# Substitutions in a minibinder against GatB/Yqey

The target is GatB/Yqey from Alphaproteobacteria.

Target sequence: MIRDTIKAAQVSAMKAGDKPRLAAVRLILAKLKDKDIELRTAATLPDDDALVIDVLQKMAKQRRESITLYEQGGRQELADAERGELAVIEEFLPARMTEDEVKAVIAAIIAETGAAGMKDMGRVVGALKASHGTQVDMAAASGLVKAALSA

Starting binder sequence: DSEAEAIVREQSRKFGVGDPEFLRKSADLHSRFASGEISSAQLREGMRDAISAHAEKMAAQGENLAEAKKYLYQLHEATLSKVRALMARRQ

In silico complex, binder last:
Amino acid sequence: MIRDTIKAAQVSAMKAGDKPRLAAVRLILAKLKDKDIELRTAATLPDDDALVIDVLQKMAKQRRESITLYEQGGRQELADAERGELAVIEEFLPARMTEDEVKAVIAAIIAETGAAGMKDMGRVVGALKASHGTQVDMAAASGLVKAALSA
Amino acid sequence: DSEAEAIVREQSRKFGVGDPEFLRKSADLHSRFASGEISSAQLREGMRDAISAHAEKMAAQGENLAEAKKYLYQLHEATLSKVRALMARRQ
């Protein structure tokens, strides 16, 4: 579970005396706690890794945005601090699939579903998103699906 | 830290930002940062949240969300510069 990996990273950073890394991991754990509190009255809880990935993706998006804004304001030292936090957040996100890996999954979906042409594009994209959406840039993947169905 | 809070309120006034909730959050965060209670990372985290919340409020009133965030980050950067100058003078 990704949550356990993050907790282990807190312990490891403390033992190593790695203060910047420890601070970043503590920020992640604090956001997860906030999310847990938000969801304590929910009728159902999502899969834990899906919940953690959602929190991390939002945190990463915020850092990419703040990096841009700090750089535009000439505050490179603040942007660099944000980059350090972003790097730690990204350690816990699933690795993105390579283009070749995405193509292989698309081919497998086409074979399994019998997709034959562009009329099936929505079905193939939907299947890819359902199985691998957290690891794939779906805007770019749509082009790959189109190419595969046009071949 | 009353000096850091005064800086926050003066800078926000200069930028025309008078929202009580944003001012309260910003003043609290910079006061605690200036006193050493919170780290730079904690200040940035709190300010990201405060700016996002106020920018959404500005957007609901018709402003462009991206431009509102940019403006509030400029305020944050101006404020932090003066708070850090205050802290440097105390050494």
């Amino acid at each position: 579970m990704i949550r356990d990996t993050i907790k282990a990273a807190q312990v490891s950073a403390m033992k190593a005396g790695d203060k910047p890394r420890l601070a970043a991991v503590r920020l992640i754990l604090a956001k997860l706690k906030d999310k847990d509190i938000e969801l304590r009255t929910a009728a159902t809880l999502p899969d834990d890794d899906a919940l953690v990935i959602d929190v991390l993706q939002k945190m990463a998006k915020q850092r990419r945005e703040s990096i841009t804004l700090y750089e535009q304001g000439g505050r490179q030292e603040l942007a660099d601090a944000e980059r350090g936090e972003l790097a730690v957040i990204e350690e816990f996100l699933p690795a993105r699939m390579t283009e070749d890996e995405v193509k292989a999954v698309i081919a497998a979906i086409i074979a399994e579903t019998g997709a034959a042409g562009m009329k099936d594009m929505g079905r193939v994209v939907g299947a890819l998103k359902a199985s691998h959406g957290t690891q794939v840039d779906m805007a770019a993947a749509s082009g790959l699906v189109k190419a595969a169905l046009s071949a | 830290d009353s000096e850091a809070e005064a800086i926050v309120r003066e800078q926000s006034r200069k930028f025309g930002v008078g929202d009580p909730e944003f001012l309260r959050k910003s003043a609290d965060l910079h006061s605690r940062f200036a006193s050493g209670e919170i780290s730079s990372a904690q200040l940035r985290e709190g300010m990201r949240d405060a700016i996002s919340a106020h920018a959404e409020k500005m957007a609901a009133q018709g402003e462009n969300l991206a431009e509102a965030k940019k403006y509030l980050y400029q305020l944050h950067e101006a404020t932090l510069s003066k708070v850090r100058a205050l802290m440097a003078r105390r050494q």

All structures and binding effects described here are computed predictions, not measurements.

## 1. R44T/E45I/R48Y

With R44T/E45I/R48Y, the modelled complex seems far more loosely bound. In the starting design, these helix 3 residues pair with opposite charges: binder R44 and R48 with target E82 and E85, and binder E45 with target K31 and R63. The variant neutralizes all three and cannot be placed reliably on the target. Lost charge pairing is a likely cause, though no single substitution can be blamed.

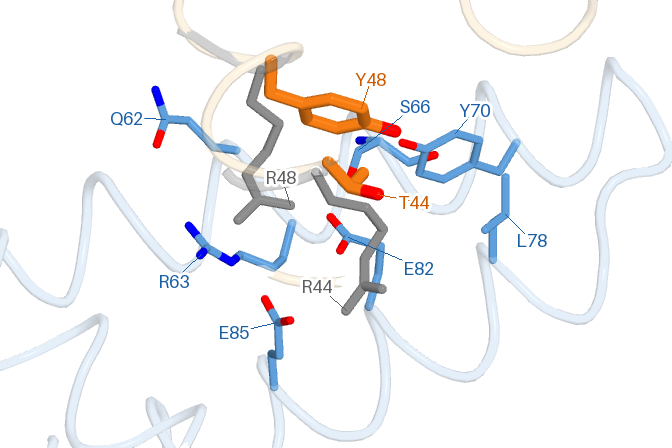
R48Y and R44T, laid onto the parent's pose near target R63, Y70, E82 and E85, with old side chains in gray, new ones in orange and target residues in blue. Each close-up shows one of several predicted models, with close polar atoms joined by dashes; the text follows the consensus of the predictions, so the two can differ.

## 2. S52F

What happens to predicted binding with S52F is that it goes down. Binder S52, on helix 3, has no lasting contact with the target, while the phenylalanine lies against target Q62 and E65. Binder E77 gains a salt bridge to target R75, but binder H76 and E77 both lose touch with target Y70. The added bulk may shift how helix 4 sits.

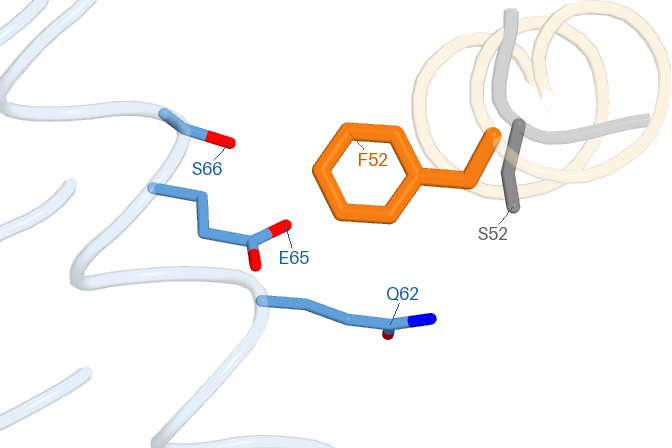
S52F beside target Q62, E65 and S66.

## 3. Y73M

Introduced into the binder, Y73M gives a predicted affinity that is badly compromised. Binder Y73 projects from helix 4 onto target S66, L69 and Y70, and with methionine there is no dependable binding mode. A flexible chain probably cannot cover this patch the way a broad, rigid ring does, even though it is hydrophobic.

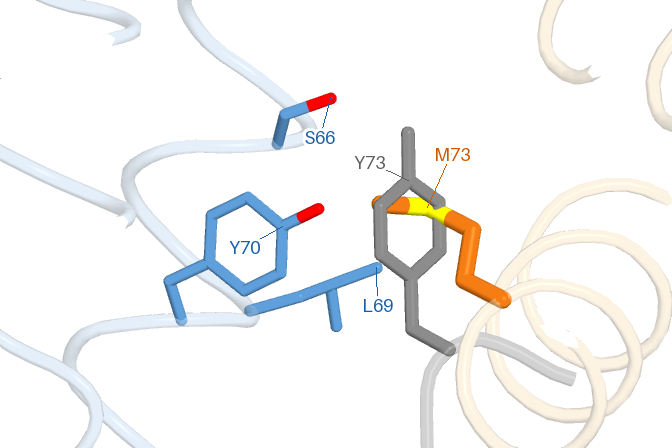
Y73M with target S66, L69 and Y70.

## 4. R44M

In silico, the R44M variant's affinity declines sharply relative to the parent sequence. Binder R44 rests against target Y70 while forming salt bridges with target E82 and E85. Methionine keeps a long side chain but drops the charge, and the docking becomes uncertain. This suggests that the charged tip matters, and that losing R44 could have been enough to sink variant 1.

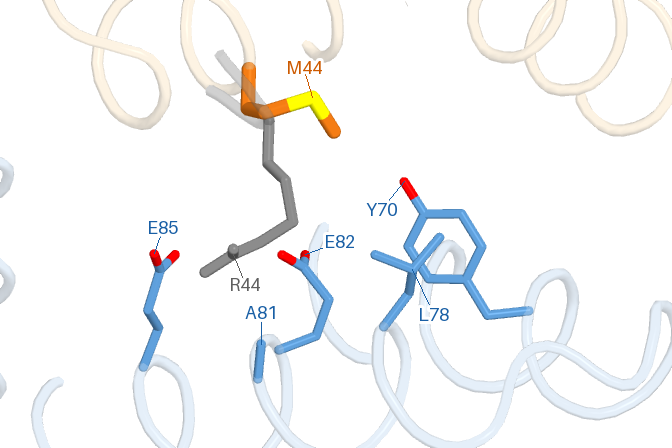
R44M near target Y70, E82 and E85.

## 5. H76W

With H76W, the predicted complex seems much more loosely bound. Binder H76, on helix 4, both touches target Y70 and hydrogen bonds to it. The variant has no well-defined placement, plausibly because the larger indole cannot fit the same space while preserving that bond.

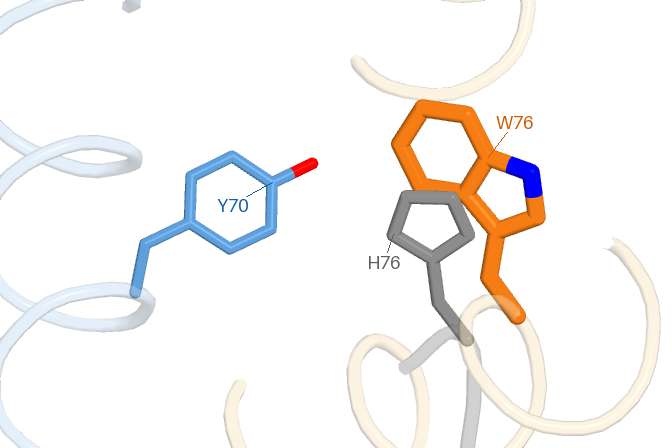
H76W next to target Y70.

## 6. L80D

Predicted binding goes up greatly with L80D. Binder L80, on helix 4, makes a hydrophobic contact with target L78, whereas aspartate forms a salt bridge with R75 in a target loop. Elsewhere, binder E45 stops packing against target K31 but keeps its salt bridges.

Target R75 lies close to binder R84, another positive charge, so an acid here may both hold the loop and offset that repulsion. L80D is carried forward into the parent sequence.

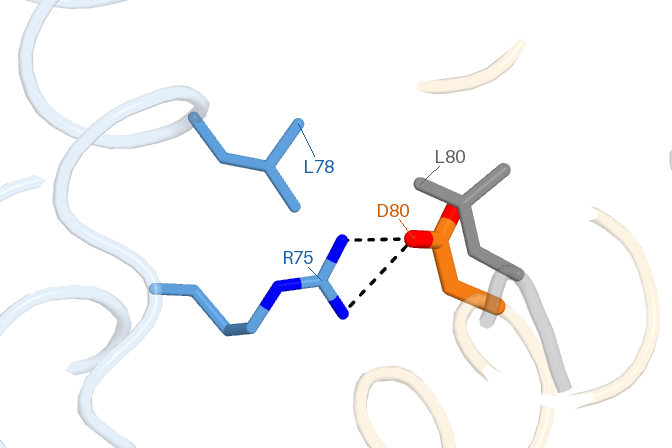
L80D with target R75 and L78.

## 7. S52F on the L80D background

Introduced into the new parent sequence, S52F leaves predicted affinity severely compromised. The ring again reaches target Q62 and E65, where serine has no steady partner. This time binder E77 loses its backbone hydrogen bond with target R75. On both backgrounds, a contact gained on helix 3 comes with a loss on helix 4, which hints that the two helices cannot be tuned independently.

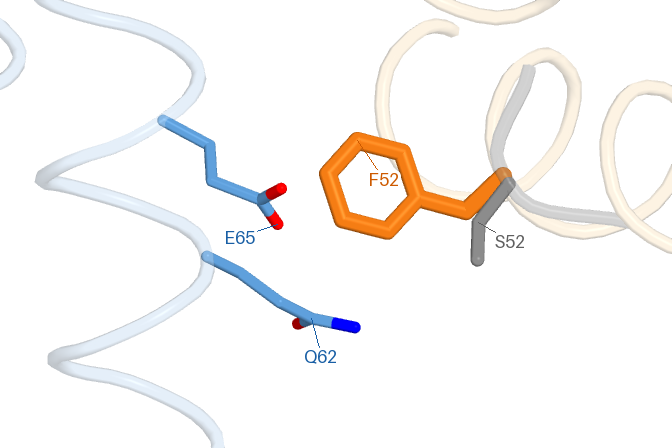
S52F alongside target Q62 and E65.

## 8. R44H/R48D/E77Y

The computed affinity of R44H/R48D/E77Y falls far below that of the parent sequence. Both binder arginines that pair with target E82 and E85 are gone, and D48 would present a negative charge to those acids. Binder E77, which contacts target Y70 and R75, becomes a bulky aromatic. No convincing complex emerges. Charge mismatch is a reasonable explanation, but the separate effects are unresolved.

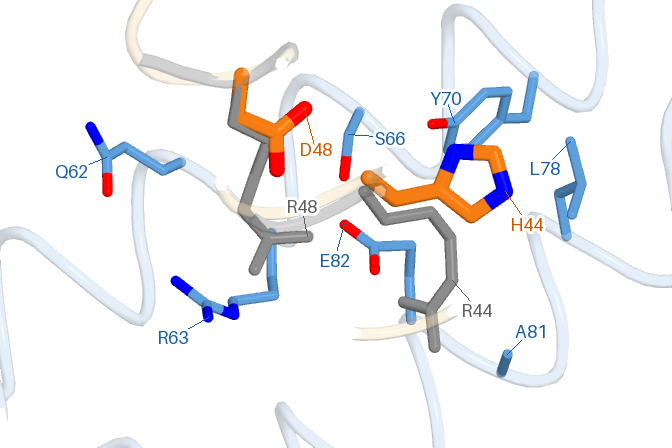
R48D and R44H, laid onto the parent's pose near target R63, Y70 and E82.

## 9. E45F/D49E/K70Q

With E45F/D49E/K70Q, the modelled complex seems far less tightly bound. In the parent sequence, binder E45 pairs with target K31 and R63, binder D49 pairs with target K31, and binder K70 leans on target L69. The variant's position on the target is too uncertain to read contacts from. Removing the acid at 45 is the most drastic change chemically, although the two milder substitutions may contribute.

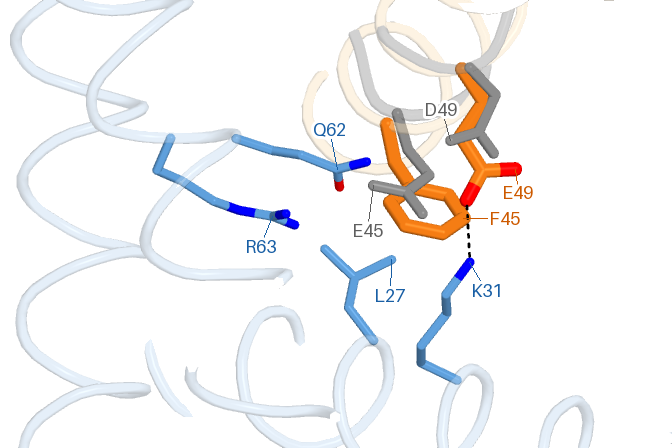
E45F and D49E near target L27, K31, Q62 and R63.

## 10. D80Q

What D80Q does to predicted binding is send it steeply down. Glutamine finds no stable partner, so the salt bridge from binder position 80 to target R75 disappears. Binder H76 also lets go of target Y70, and binder E77 loses its backbone hydrogen bond with target R75, while binder E45 regains its packing against target K31. Together with variant 6, this suggests that position 80 needs the negative charge, and that polarity alone is not enough.

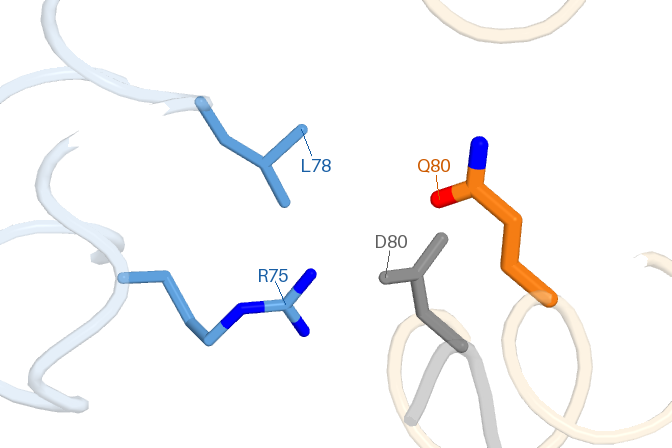
D80Q with target R75 and L78.

## 11. R44S/D49K/D80V

Introduced together, R44S/D49K/D80V give a predicted affinity that is greatly reduced. Serine and valine cannot supply the parent's salt bridges to target E82, E85 and R75, and binder K49 would face target K31 with a like charge. The binder settles into no reliable orientation. That fits the single substitutions at 44 and 80, but says little about D49K itself.

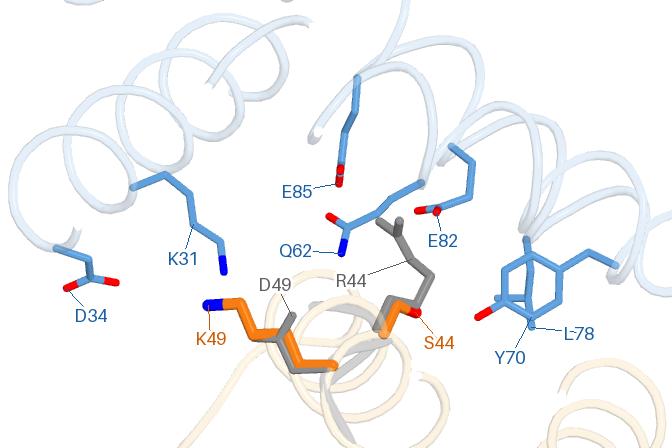
R44S and D49K, laid onto the parent's pose near target K31, Y70, E82 and E85.

## 12. K69M

In silico, the K69M variant's affinity declines relative to the parent sequence. Binder K69, on helix 4, lies along target E65 and forms a salt bridge with it. Methionine contacts target L69 instead. That hydrophobic contact apparently does not repay the lost charge pair, though the penalty is smaller than for methionine at binder position 44.

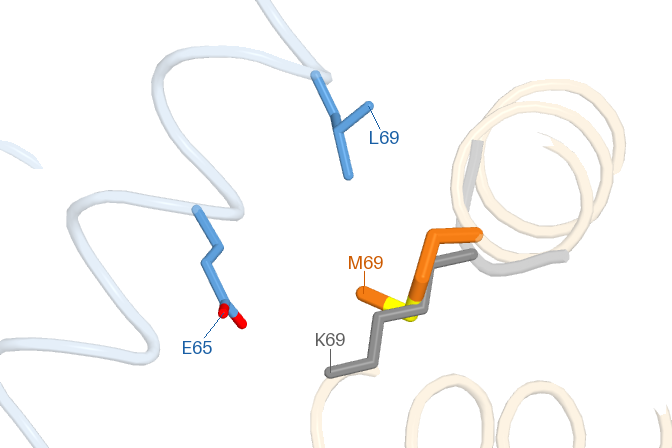
K69M with target E65 and L69.

## 13. R48H/S52F/E77I

With R48H/S52F/E77I, the predicted complex seems more tightly bound. Binder R48 pairs with target E82 and E85, but also sits near the positive target R63. The smaller, mostly neutral histidine avoids that repulsion, hydrogen bonds to target E82 and nestles against target Q62, Y70 and E82.

Binder F52 again meets target Q62 and E65. Binder I77 keeps the packing against target Y70 and R75, without the glutamate's backbone hydrogen bond. In addition, binder D49 gains a hydrogen bond to target Q62, and binder E45 packs against target K31 once more.

S52F alone is unfavorable on both earlier backgrounds, so its companions may either accommodate the ring or outweigh its cost. Neither is tested alone, and the credit belongs to the set. All three join L80D in the parent sequence.

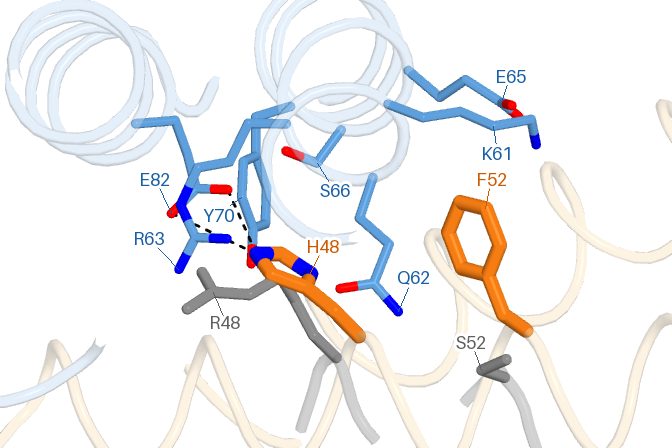
R48H and S52F among target Q62, R63, E65, Y70 and E82.

## 14. A4V/F52D/A88E

Predicted binding stays about where it is with A4V/F52D/A88E. Binder positions 4 and 88, on helices 1 and 4, make no persistent target contact before or after. Binder D52 trades the ring's packing for a hydrogen bond to target Q62 and sits near the like-charged target E65, while binder H48 loses its packing against target E82. The even result suggests that an aromatic at 52 is not essential. The parent sequence is kept.

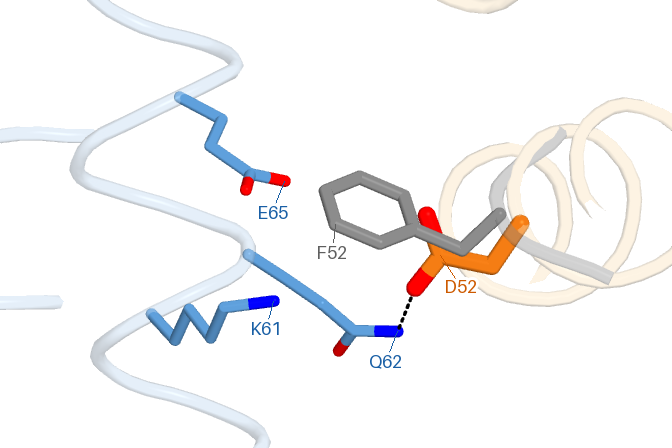
F52D near target K61, Q62 and E65.

## 15. E45K/Y73R/D80L

Introduced into the binder, E45K/Y73R/D80L gives a modelled affinity that is heavily compromised. E45K reverses the charge facing target K31 and R63, Y73R removes the ring lying on target S66, L69 and Y70, and D80L gives up the salt bridge to target R75. No trustworthy arrangement of the complex results. Earlier variants show that binder positions 73 and 80 are sensitive, so the share due to E45K is unknown.

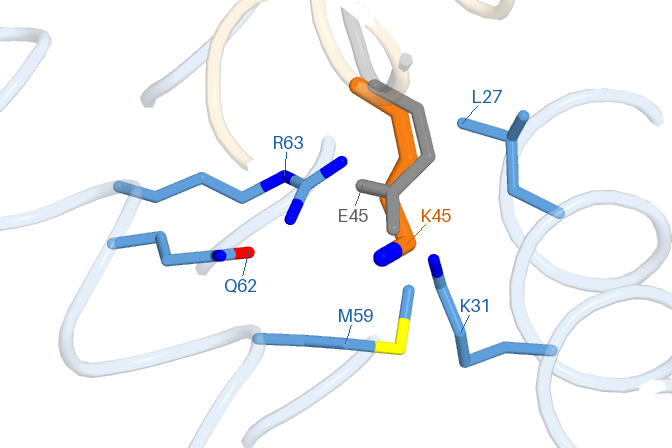
E45K, laid onto the parent's pose near target L27, K31 and R63.

## 16. A27I/S35A/I77K

The computed affinity of A27I/S35A/I77K drops far below that of the parent sequence. Binder positions 27 and 35, on helix 2, do not steadily engage the target in either form. Binder K77 still touches target R75 and adds a hydrogen bond to the backbone of target G73, but lacks isoleucine's contact with target Y70.

Binder R44 and H48 also come off target Y70, and H48 no longer packs against target E82. New packing appears between binder A41 and target L27, and between binder K69 and target E65. Loosening around target Y70 is the likeliest cause of the drop, though the helix 2 substitutions could act indirectly.

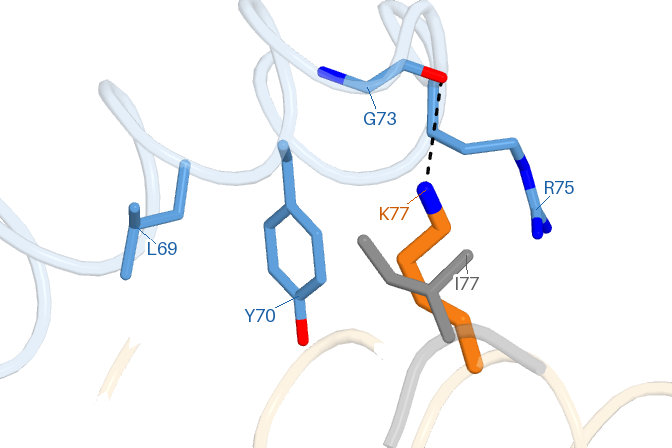
I77K with target L69, Y70, G73 and R75.

## What the predictions favor

The best design overall is variant 13, which carries R48H/S52F/E77I/L80D and is predicted to bind far better than the start.

Final sequence: DSEAEAIVREQSRKFGVGDPEFLRKSADLHSRFASGEISSAQLREGMHDAIFAHAEKMAAQGENLAEAKKYLYQLHIATDSKVRALMARRQ

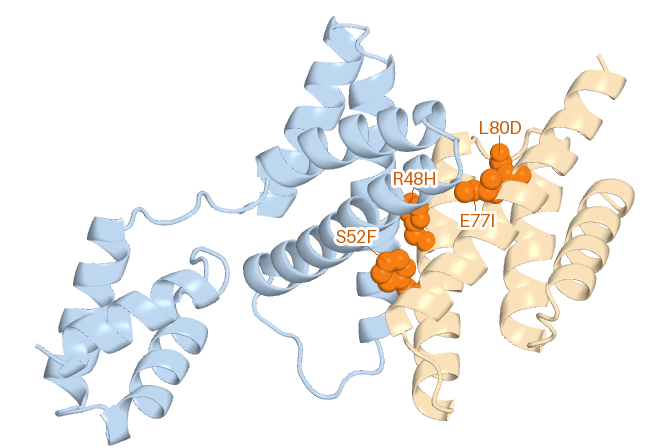
The whole final complex, with the target in pale blue, the binder in pale orange and the side chains of R48H/S52F/E77I/L80D as orange spheres.

The predictions favor a binder whose helices 3 and 4 surround target Y70 and match the charges around it. Single substitutions give the clearest support for arginine at binder position 44 facing target E82 and E85, tyrosine at 73 and histidine at 76 against target Y70, and aspartate at 80 facing target R75. Lysine at binder position 69, opposite target E65, matters less.

Evidence from combined substitutions is less direct. It favors acids at binder positions 45 and 49 near target K31, and histidine at 48 together with isoleucine at 77. In that setting, position 52 appears to accept either phenylalanine or aspartate.

The changes to avoid in the binder are neutralizing 44, 69 or 80, removing the ring at 73, putting tryptophan at 76, adding F52 by itself, and accepting a new contact at the expense of packing around target Y70.